The target was the transposon-transfer assisting protein from Bacillota.

Target sequence: MMEFTHDEKILILIYQTGTRKDLIETLEQMKAQLDYDETELKEMSESLLLKLNRMSDKEFDGLCFYPDI

Starting binder: DEDEADKAIEKFLRKMEKAIEKIAEAVEESKDFDDARKKLKILIRIREYIEKLLEKLKNGEDREEAMRRIKVLTKLFKRDYKTVKKMLKESQ

This is the structural model for those sequences.
């Protein structure tokens, strides 16, 4: 089971609109728009993207996140 | 003062709602911009999460963490809002 930080779970819940590939594409677009001094968001996004790229579509579709904060 | 911080967040939520309404009107008129509709959905979700976190603040649950998350979400909202505005303007 892939482990996600709480911040990474928030990013998934906000940006997920469909498939794993859709989420990766959306996160890459958001990351590309970050200013150079937004290092916290860049690090969060890069960490999440690495995990998403390593998992299969089947593993992604099996994720269950609660709309709990 | 905690009450003042909560009221400031409530005011910001209302400003976000108005910003979302303006984007929604522009996206509705366009109909050809699937990516803009995705970004609108994202903006709505960010506002909803901040609203849920405000309830945690009012209940006194994990206040320090809830405030940290609201700050992160606020940055995301401002970034994504800027992106969708630029997208809609360039489609004119």
């Amino acid at each position: 089971m892939m482990e996600f930080t709480h911040d990474e779970k928030i990013l998934i819940l906000i940006y997920q609109t469909g498939t794993r590939k859709d989420l990766i594409e959306t996160l890459e677009q958001m990351k590309a728009q970050l200013d150079y001094d937004e290092t916290e968001l860049k690090e969060m996004s890069e960490s999440l993207l690495l995990k998403l790229n390593r998992m299969s579509d089947k593993e992604f579709d099996g994720l269950c996140f609660y709309p709990d904060i | 003062d905690e009450d003042e911080a909560d009221k400031a967040i409530e005011k910001f939520l209302r400003k976000m709602e108005k910003a979302i309404e303006k984007i929604a009107e522009a996206v509705e008129e366009s109909k050809d911009f699937d990516d803009a509709r995705k970004k609108l959905k994202i903006l709505i979700r960010i506002r909803e999460y901040i609203e849920k976190l405000l309830e945690k603040l009012k209940n006194g649950e994990d206040r320090e963490e809830a405030m940290r998350r609201i700050k992160v979400l606020t940055k995301l909202f401002k970034r994504d809002y800027k992106t969708v505005k630029k997208m809609l303007k360039e489609s004119q």

Every structure and binding outcome described here was computed, and none was measured.

## Trial 1: Asp80Trp

The Asp80Trp mutation was predicted to hurt binding severely. Asp80, in the binder's third helix, had lain against target Tyr15 and hydrogen-bonded to it. With tryptophan, no reliable binding arrangement emerged, perhaps because the bulky ring could neither fit nor accept that bond. The starting design remained the running best.

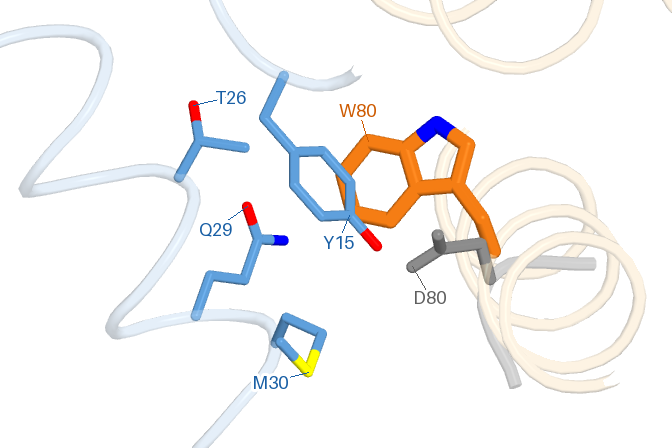
Asp80Trp near target Tyr15, Thr26, Gln29 and Met30, with the old side chain gray, the new one orange and target residues blue. Only one of the repeated predictions is pictured each time, with dashes for its possible hydrogen bonds; a bond that most other predictions lack is treated as absent in the text.

## Trial 2: Leu53Gln

Leu53Gln was expected to make binding neither stronger nor weaker, and was not kept. Leu53, in the second helix, had rested on the target's terminal Ile69. Glutamine made no lasting contact, and binder Lys56 also lost its hold on Ile69, suggesting that this end of the target contributed little.

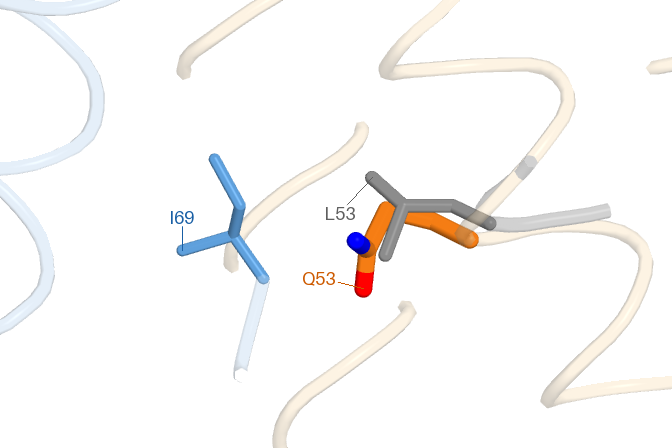
Leu53Gln beside target Ile69.

## Trial 3: Leu73Ile and Asp80Met

If Leu73Ile and Asp80Met were made together, binding would probably be compromised, and both were dropped. In the third helix, Leu73 had grazed target Ile10 and Ile14, while isoleucine grazed only Ile14. Met80 lost the hydrogen bond to target Tyr15 and scarcely reached the residue. That loss seemed the likelier cause, although neither mutation was tested alone.

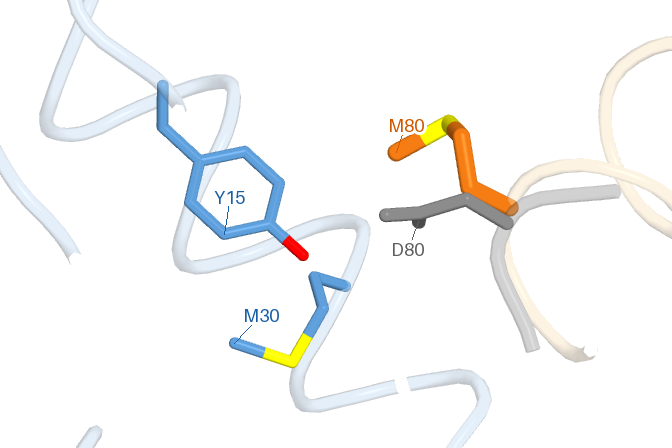
Asp80Met near target Tyr15 and Met30.

## Trial 4: Asp35Ser

The predicted interface with Asp35Ser was about as good as that of the running best, which stayed in place. Neither side chain at this second-helix position engaged the target consistently. Binder Arg79 gained a contact with target Leu34, without evident benefit.

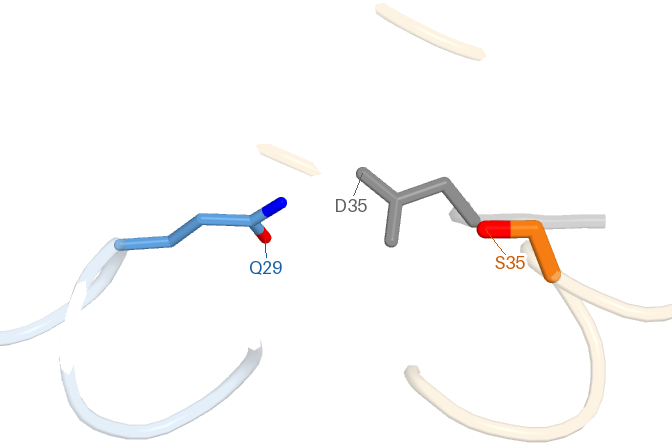
Asp35Ser near target Gln29.

## Trial 5: Asp80Tyr

For Asp80Tyr, the computed verdict was a badly impaired binder, and it was discarded. Where aspartate had hydrogen-bonded to target Tyr15, tyrosine left no dependable model of the complex. Like tryptophan, it suggested that a large aromatic ring suited this site poorly, even one bearing a polar group.

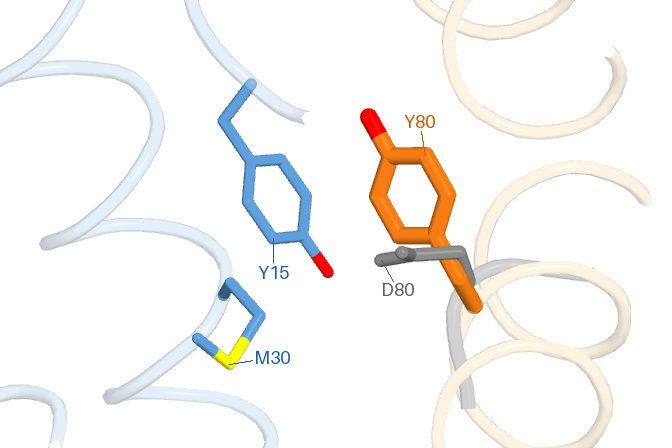
Asp80Tyr laid onto the earlier design's pose, near target Tyr15 and Met30.

## Trial 6: Lys52Met

The Lys52Met form was predicted to perform on a par with the running best and was not adopted. Both side chains reached from the second helix to target Ile69. Lysine's hydrocarbon stem presumably already offered the nonpolar surface that methionine supplied.

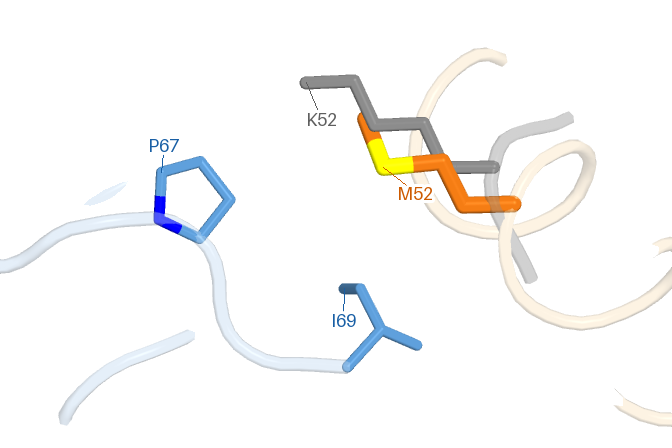
Lys52Met near target Pro67 and Ile69.

## Trial 7: Asp80Glu

The Asp80Glu mutation was predicted to help binding, and this variant became the running best. Glutamate preserved both the hydrogen bond and the packing with target Tyr15, while binder Arg79 gained contact with target Leu34. The extra methylene may have let the carboxylate meet the tyrosine more comfortably, though the contacts alone did not establish this.

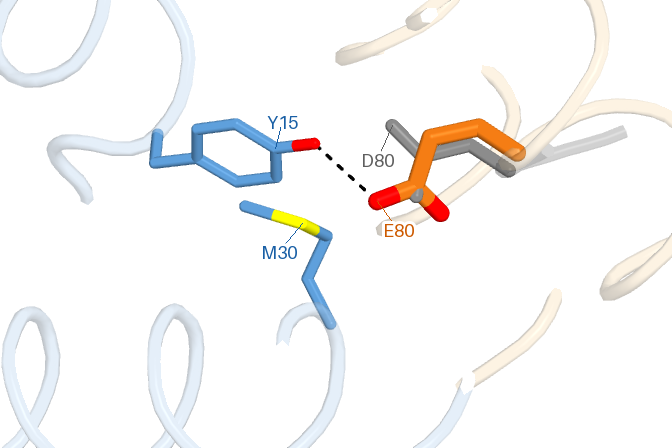
Asp80Glu near target Tyr15 and Met30.

## Trial 8: Leu73Glu

There was reason to expect that Leu73Glu would make binding much weaker, so it was rejected. Leucine had only brushed target Ile10 and Ile14, yet glutamate left no credible pose. A charge beside these hydrophobic residues probably paid a heavy price for shedding water, so even a lightly engaged position could matter.

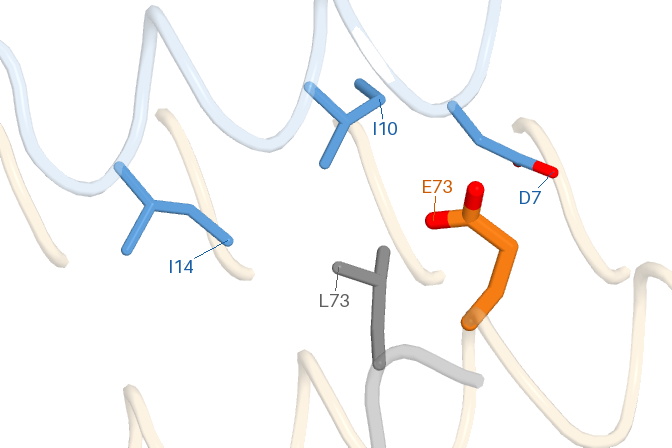
Leu73Glu near target Asp7, Ile10 and Ile14.

## Trial 9: Leu73Ala and Glu80Asp

With Leu73Ala and Glu80Asp together, binding would probably be little changed, and the running best retained Leu73 and Glu80. Ala73 lost leucine's faint contacts, while Asp80 maintained the hydrogen bond to target Tyr15. Binder Tyr49 shifted from target Leu13 and Ile14 to Ile10, and binder Lys38 gained contact with target Thr17. These adjustments may have offset the return to aspartate, but the separate effects were unresolved.

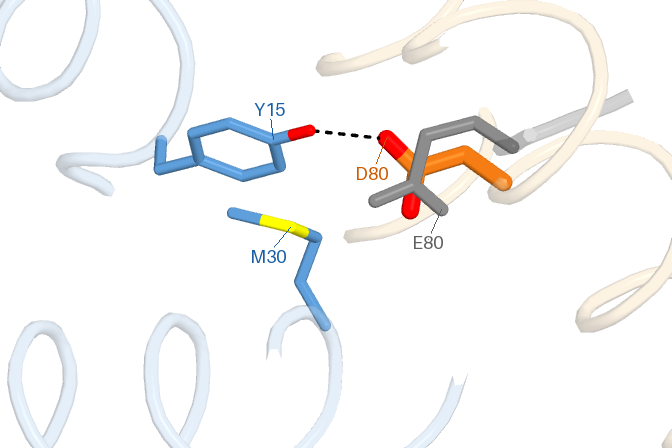
Glu80Asp near target Tyr15 and Met30.

## Trial 10: Arg69Tyr and Thr83Arg

The interface with Arg69Tyr and Thr83Arg, both in the third helix, was predicted to be far worse than that of the running best. Tyr69 exchanged arginine's hydrogen bond to target His6 for one to Asp7, and lay against both residues and Ile10. Arg83 still touched target Gln33 but lacked threonine's hydrogen bond to it, and binder Arg79 lost its packing there. Either mutation could have been responsible, and neither was kept.

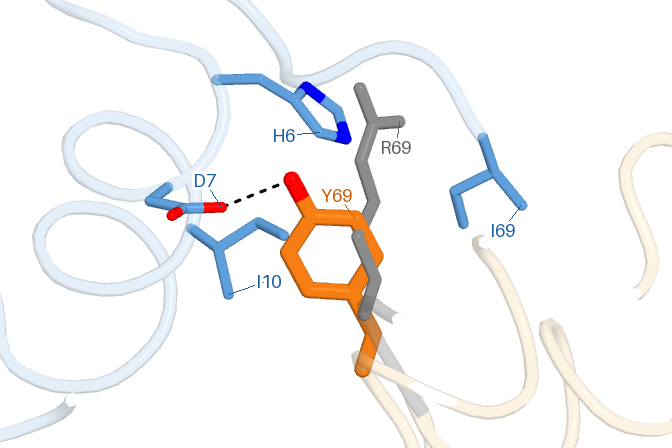
Arg69Tyr near target His6, Asp7, Ile10 and Ile69.

## Trial 11: Arg69Lys and Val72Gly

The computed verdict on Arg69Lys with Val72Gly was a greatly impaired binder, and the pair was set aside. Lys69 kept the hydrogen bond to target His6 and formed a salt bridge with Asp7. Gly72 gave up valine's packing against target Glu40 and Met44, and binder Leu76 lost target Leu41. Glycine plausibly left a gap and loosened the third helix, although its effect was not isolated.

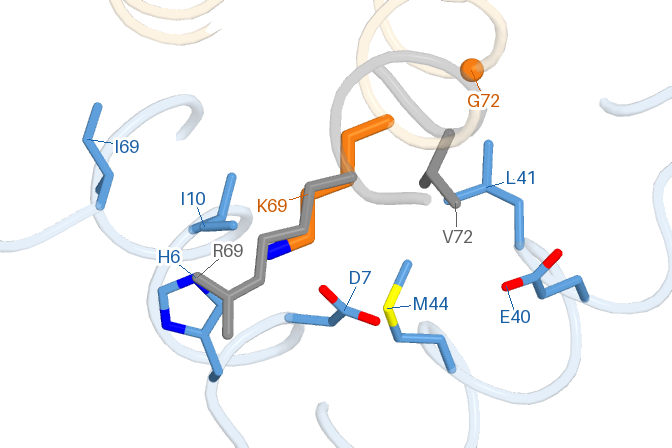
Arg69Lys and Val72Gly near target His6, Asp7, Ile10, Glu40, Leu41, Met44 and Ile69.

## Trial 12: Thr83Leu

The Thr83Leu form was predicted to perform worse than the running best and was not retained. Leucine still leaned on target Gln33 but could not reproduce threonine's hydrogen bond. Packing on Gln33 alone apparently did not repay that loss, even with a new contact between binder Val72 and target Leu41.

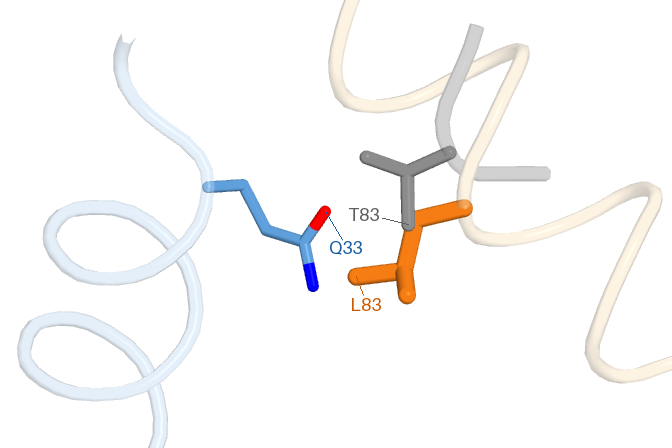
Thr83Leu beside target Gln33.

## Trial 13: Leu76Met

The Leu76Met mutation was predicted to help binding and joined Glu80 in the running best. From the third helix, leucine had contacted target Tyr15, Met30 and Leu41, whereas methionine exchanged Met30 for Ile14. Its flexible, unbranched chain may have fitted this hydrophobic patch better. Surrounding contacts also shifted: binder Lys38 and Lys75 gained salt bridges to target Asp22 and Asp35, respectively, while binder Arg68 lost its bridge to target Asp7.

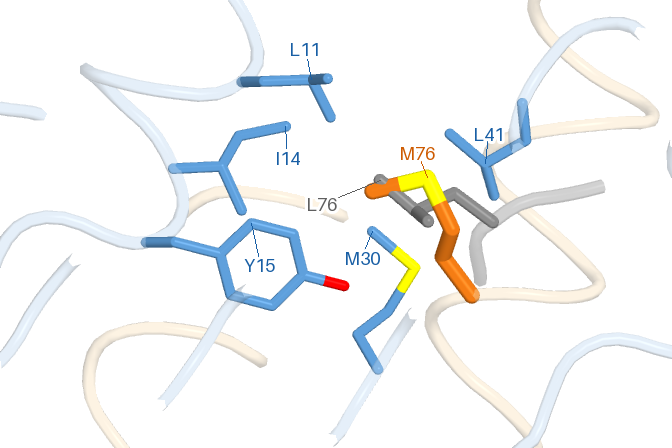
Leu76Met among target Leu11, Ile14, Tyr15, Met30 and Leu41.

## Trial 14: Lys38Arg and Glu48Lys

Lys38Arg with Glu48Lys, both in the second helix, was expected to make binding much weaker, and the pair was rejected. Arg38 stayed against target Thr17 but lost lysine's salt bridge to Asp22, and binder Lys75 lost a bridge to target Glu38. Position 48 made no persistent contact with either side chain. The broken ion pairs may have contributed, but the contacts did not fully explain so large a decline.

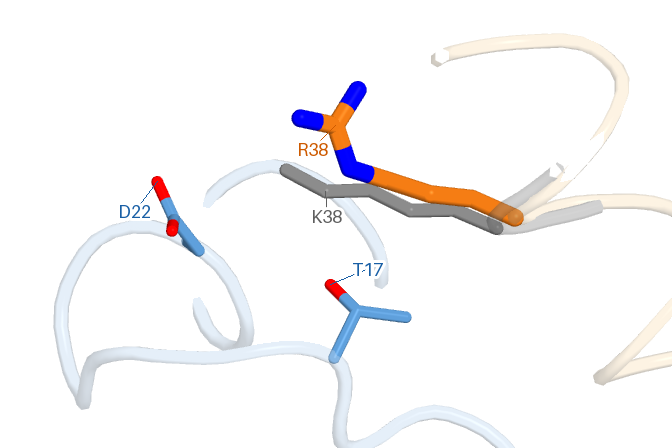
Lys38Arg near target Thr17 and Asp22.

## Trial 15: Arg79Ile and Thr83Met

If Arg79Ile and Thr83Met were made together, binding would probably be improved, and both entered the running best. Ile79, in the third helix, surrendered arginine's salt bridge to target Glu38 but packed against Met30 as well as Gln33. Thr83 by then only skimmed Gln33, whereas methionine lay along both Gln29 and Gln33. Binder Met76 also reached target Leu11. Broader nonpolar packing seemed to outweigh the lost ion pair, though neither mutation could be credited alone.

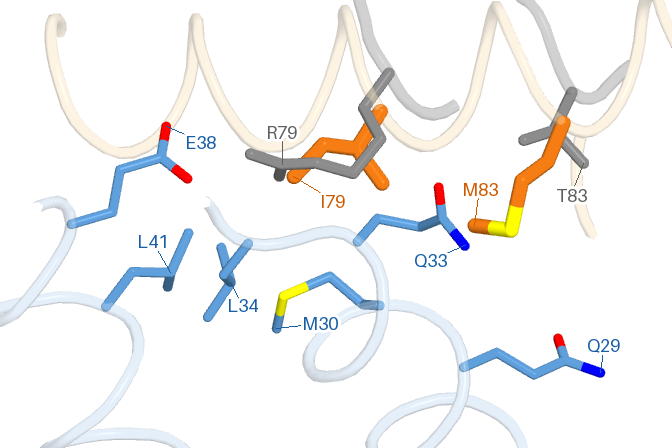
Arg79Ile and Thr83Met near target Gln29, Met30, Gln33, Leu34, Glu38 and Leu41.

## Trial 16: Lys56Ala and Glu80Leu

The predicted interface with Lys56Ala and Glu80Leu was far worse than that of the running best, and neither was kept. Ala56 lost lysine's packing on target Ile69 and hydrogen bond to its backbone. Leu80 touched target Tyr15 without hydrogen-bonding, and binder Met76 lost target Ile14. Since the Lys56 contacts had vanished harmlessly in trial 2, the missing carboxylate was the stronger suspect.

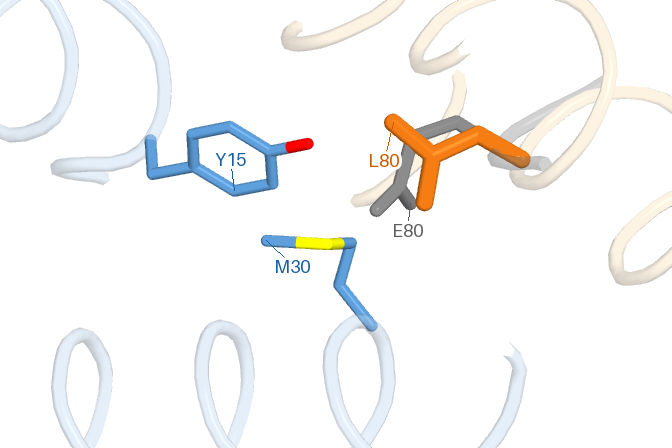
Glu80Leu near target Tyr15 and Met30.

## The resulting design

The best design overall carried Leu76Met, Arg79Ile, Asp80Glu and Thr83Met. It was predicted to bind far better than the starting design, with a confidently modelled interface.

Final binder: DEDEADKAIEKFLRKMEKAIEKIAEAVEESKDFDDARKKLKILIRIREYIEKLLEKLKNGEDREEAMRRIKVLTKMFKIEYKMVKKMLKESQ

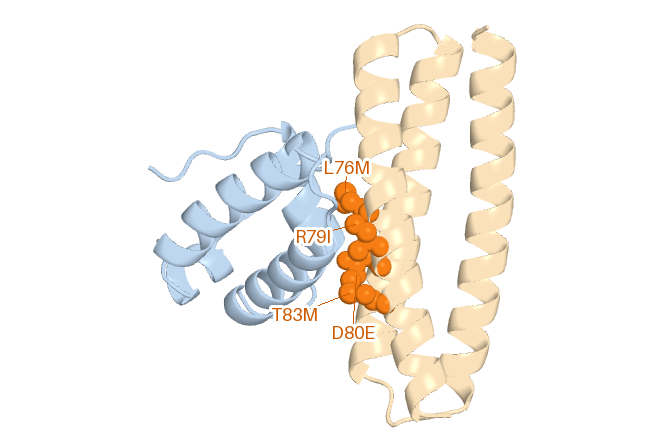
The whole final complex, with the target pale blue, the binder pale orange and side chains differing from the start as orange spheres.

## What the target wanted

The predictions favored a hydrophobic center edged by polar contacts. Binder Met76 lay among target Leu11, Ile14, Tyr15 and Leu41, Val72 met target Glu40 and Met44, and Ile79 and Met83 together covered target Gln29, Met30 and Gln33. Position 80 called for a carboxylate hydrogen-bonded to target Tyr15, preferably glutamate.

In the second helix, binder Ile42, Ile46 and Tyr49 enclosed target Ile14, and Arg45 hydrogen-bonded to the nearby backbone, although these positions were never varied. At the edges, the models supported keeping Lys38 by target Asp22 and Arg69 by target His6, on evidence from paired mutations only. Binder positions 35, 52 and 53 tolerated the substitutions tried.

The predictions argued against aromatic rings at position 80, glutamate at 73 and leucine in place of a hydrogen-bonding Thr83. Less certainly, they also disfavored aliphatic side chains at 80 and glycine at 72.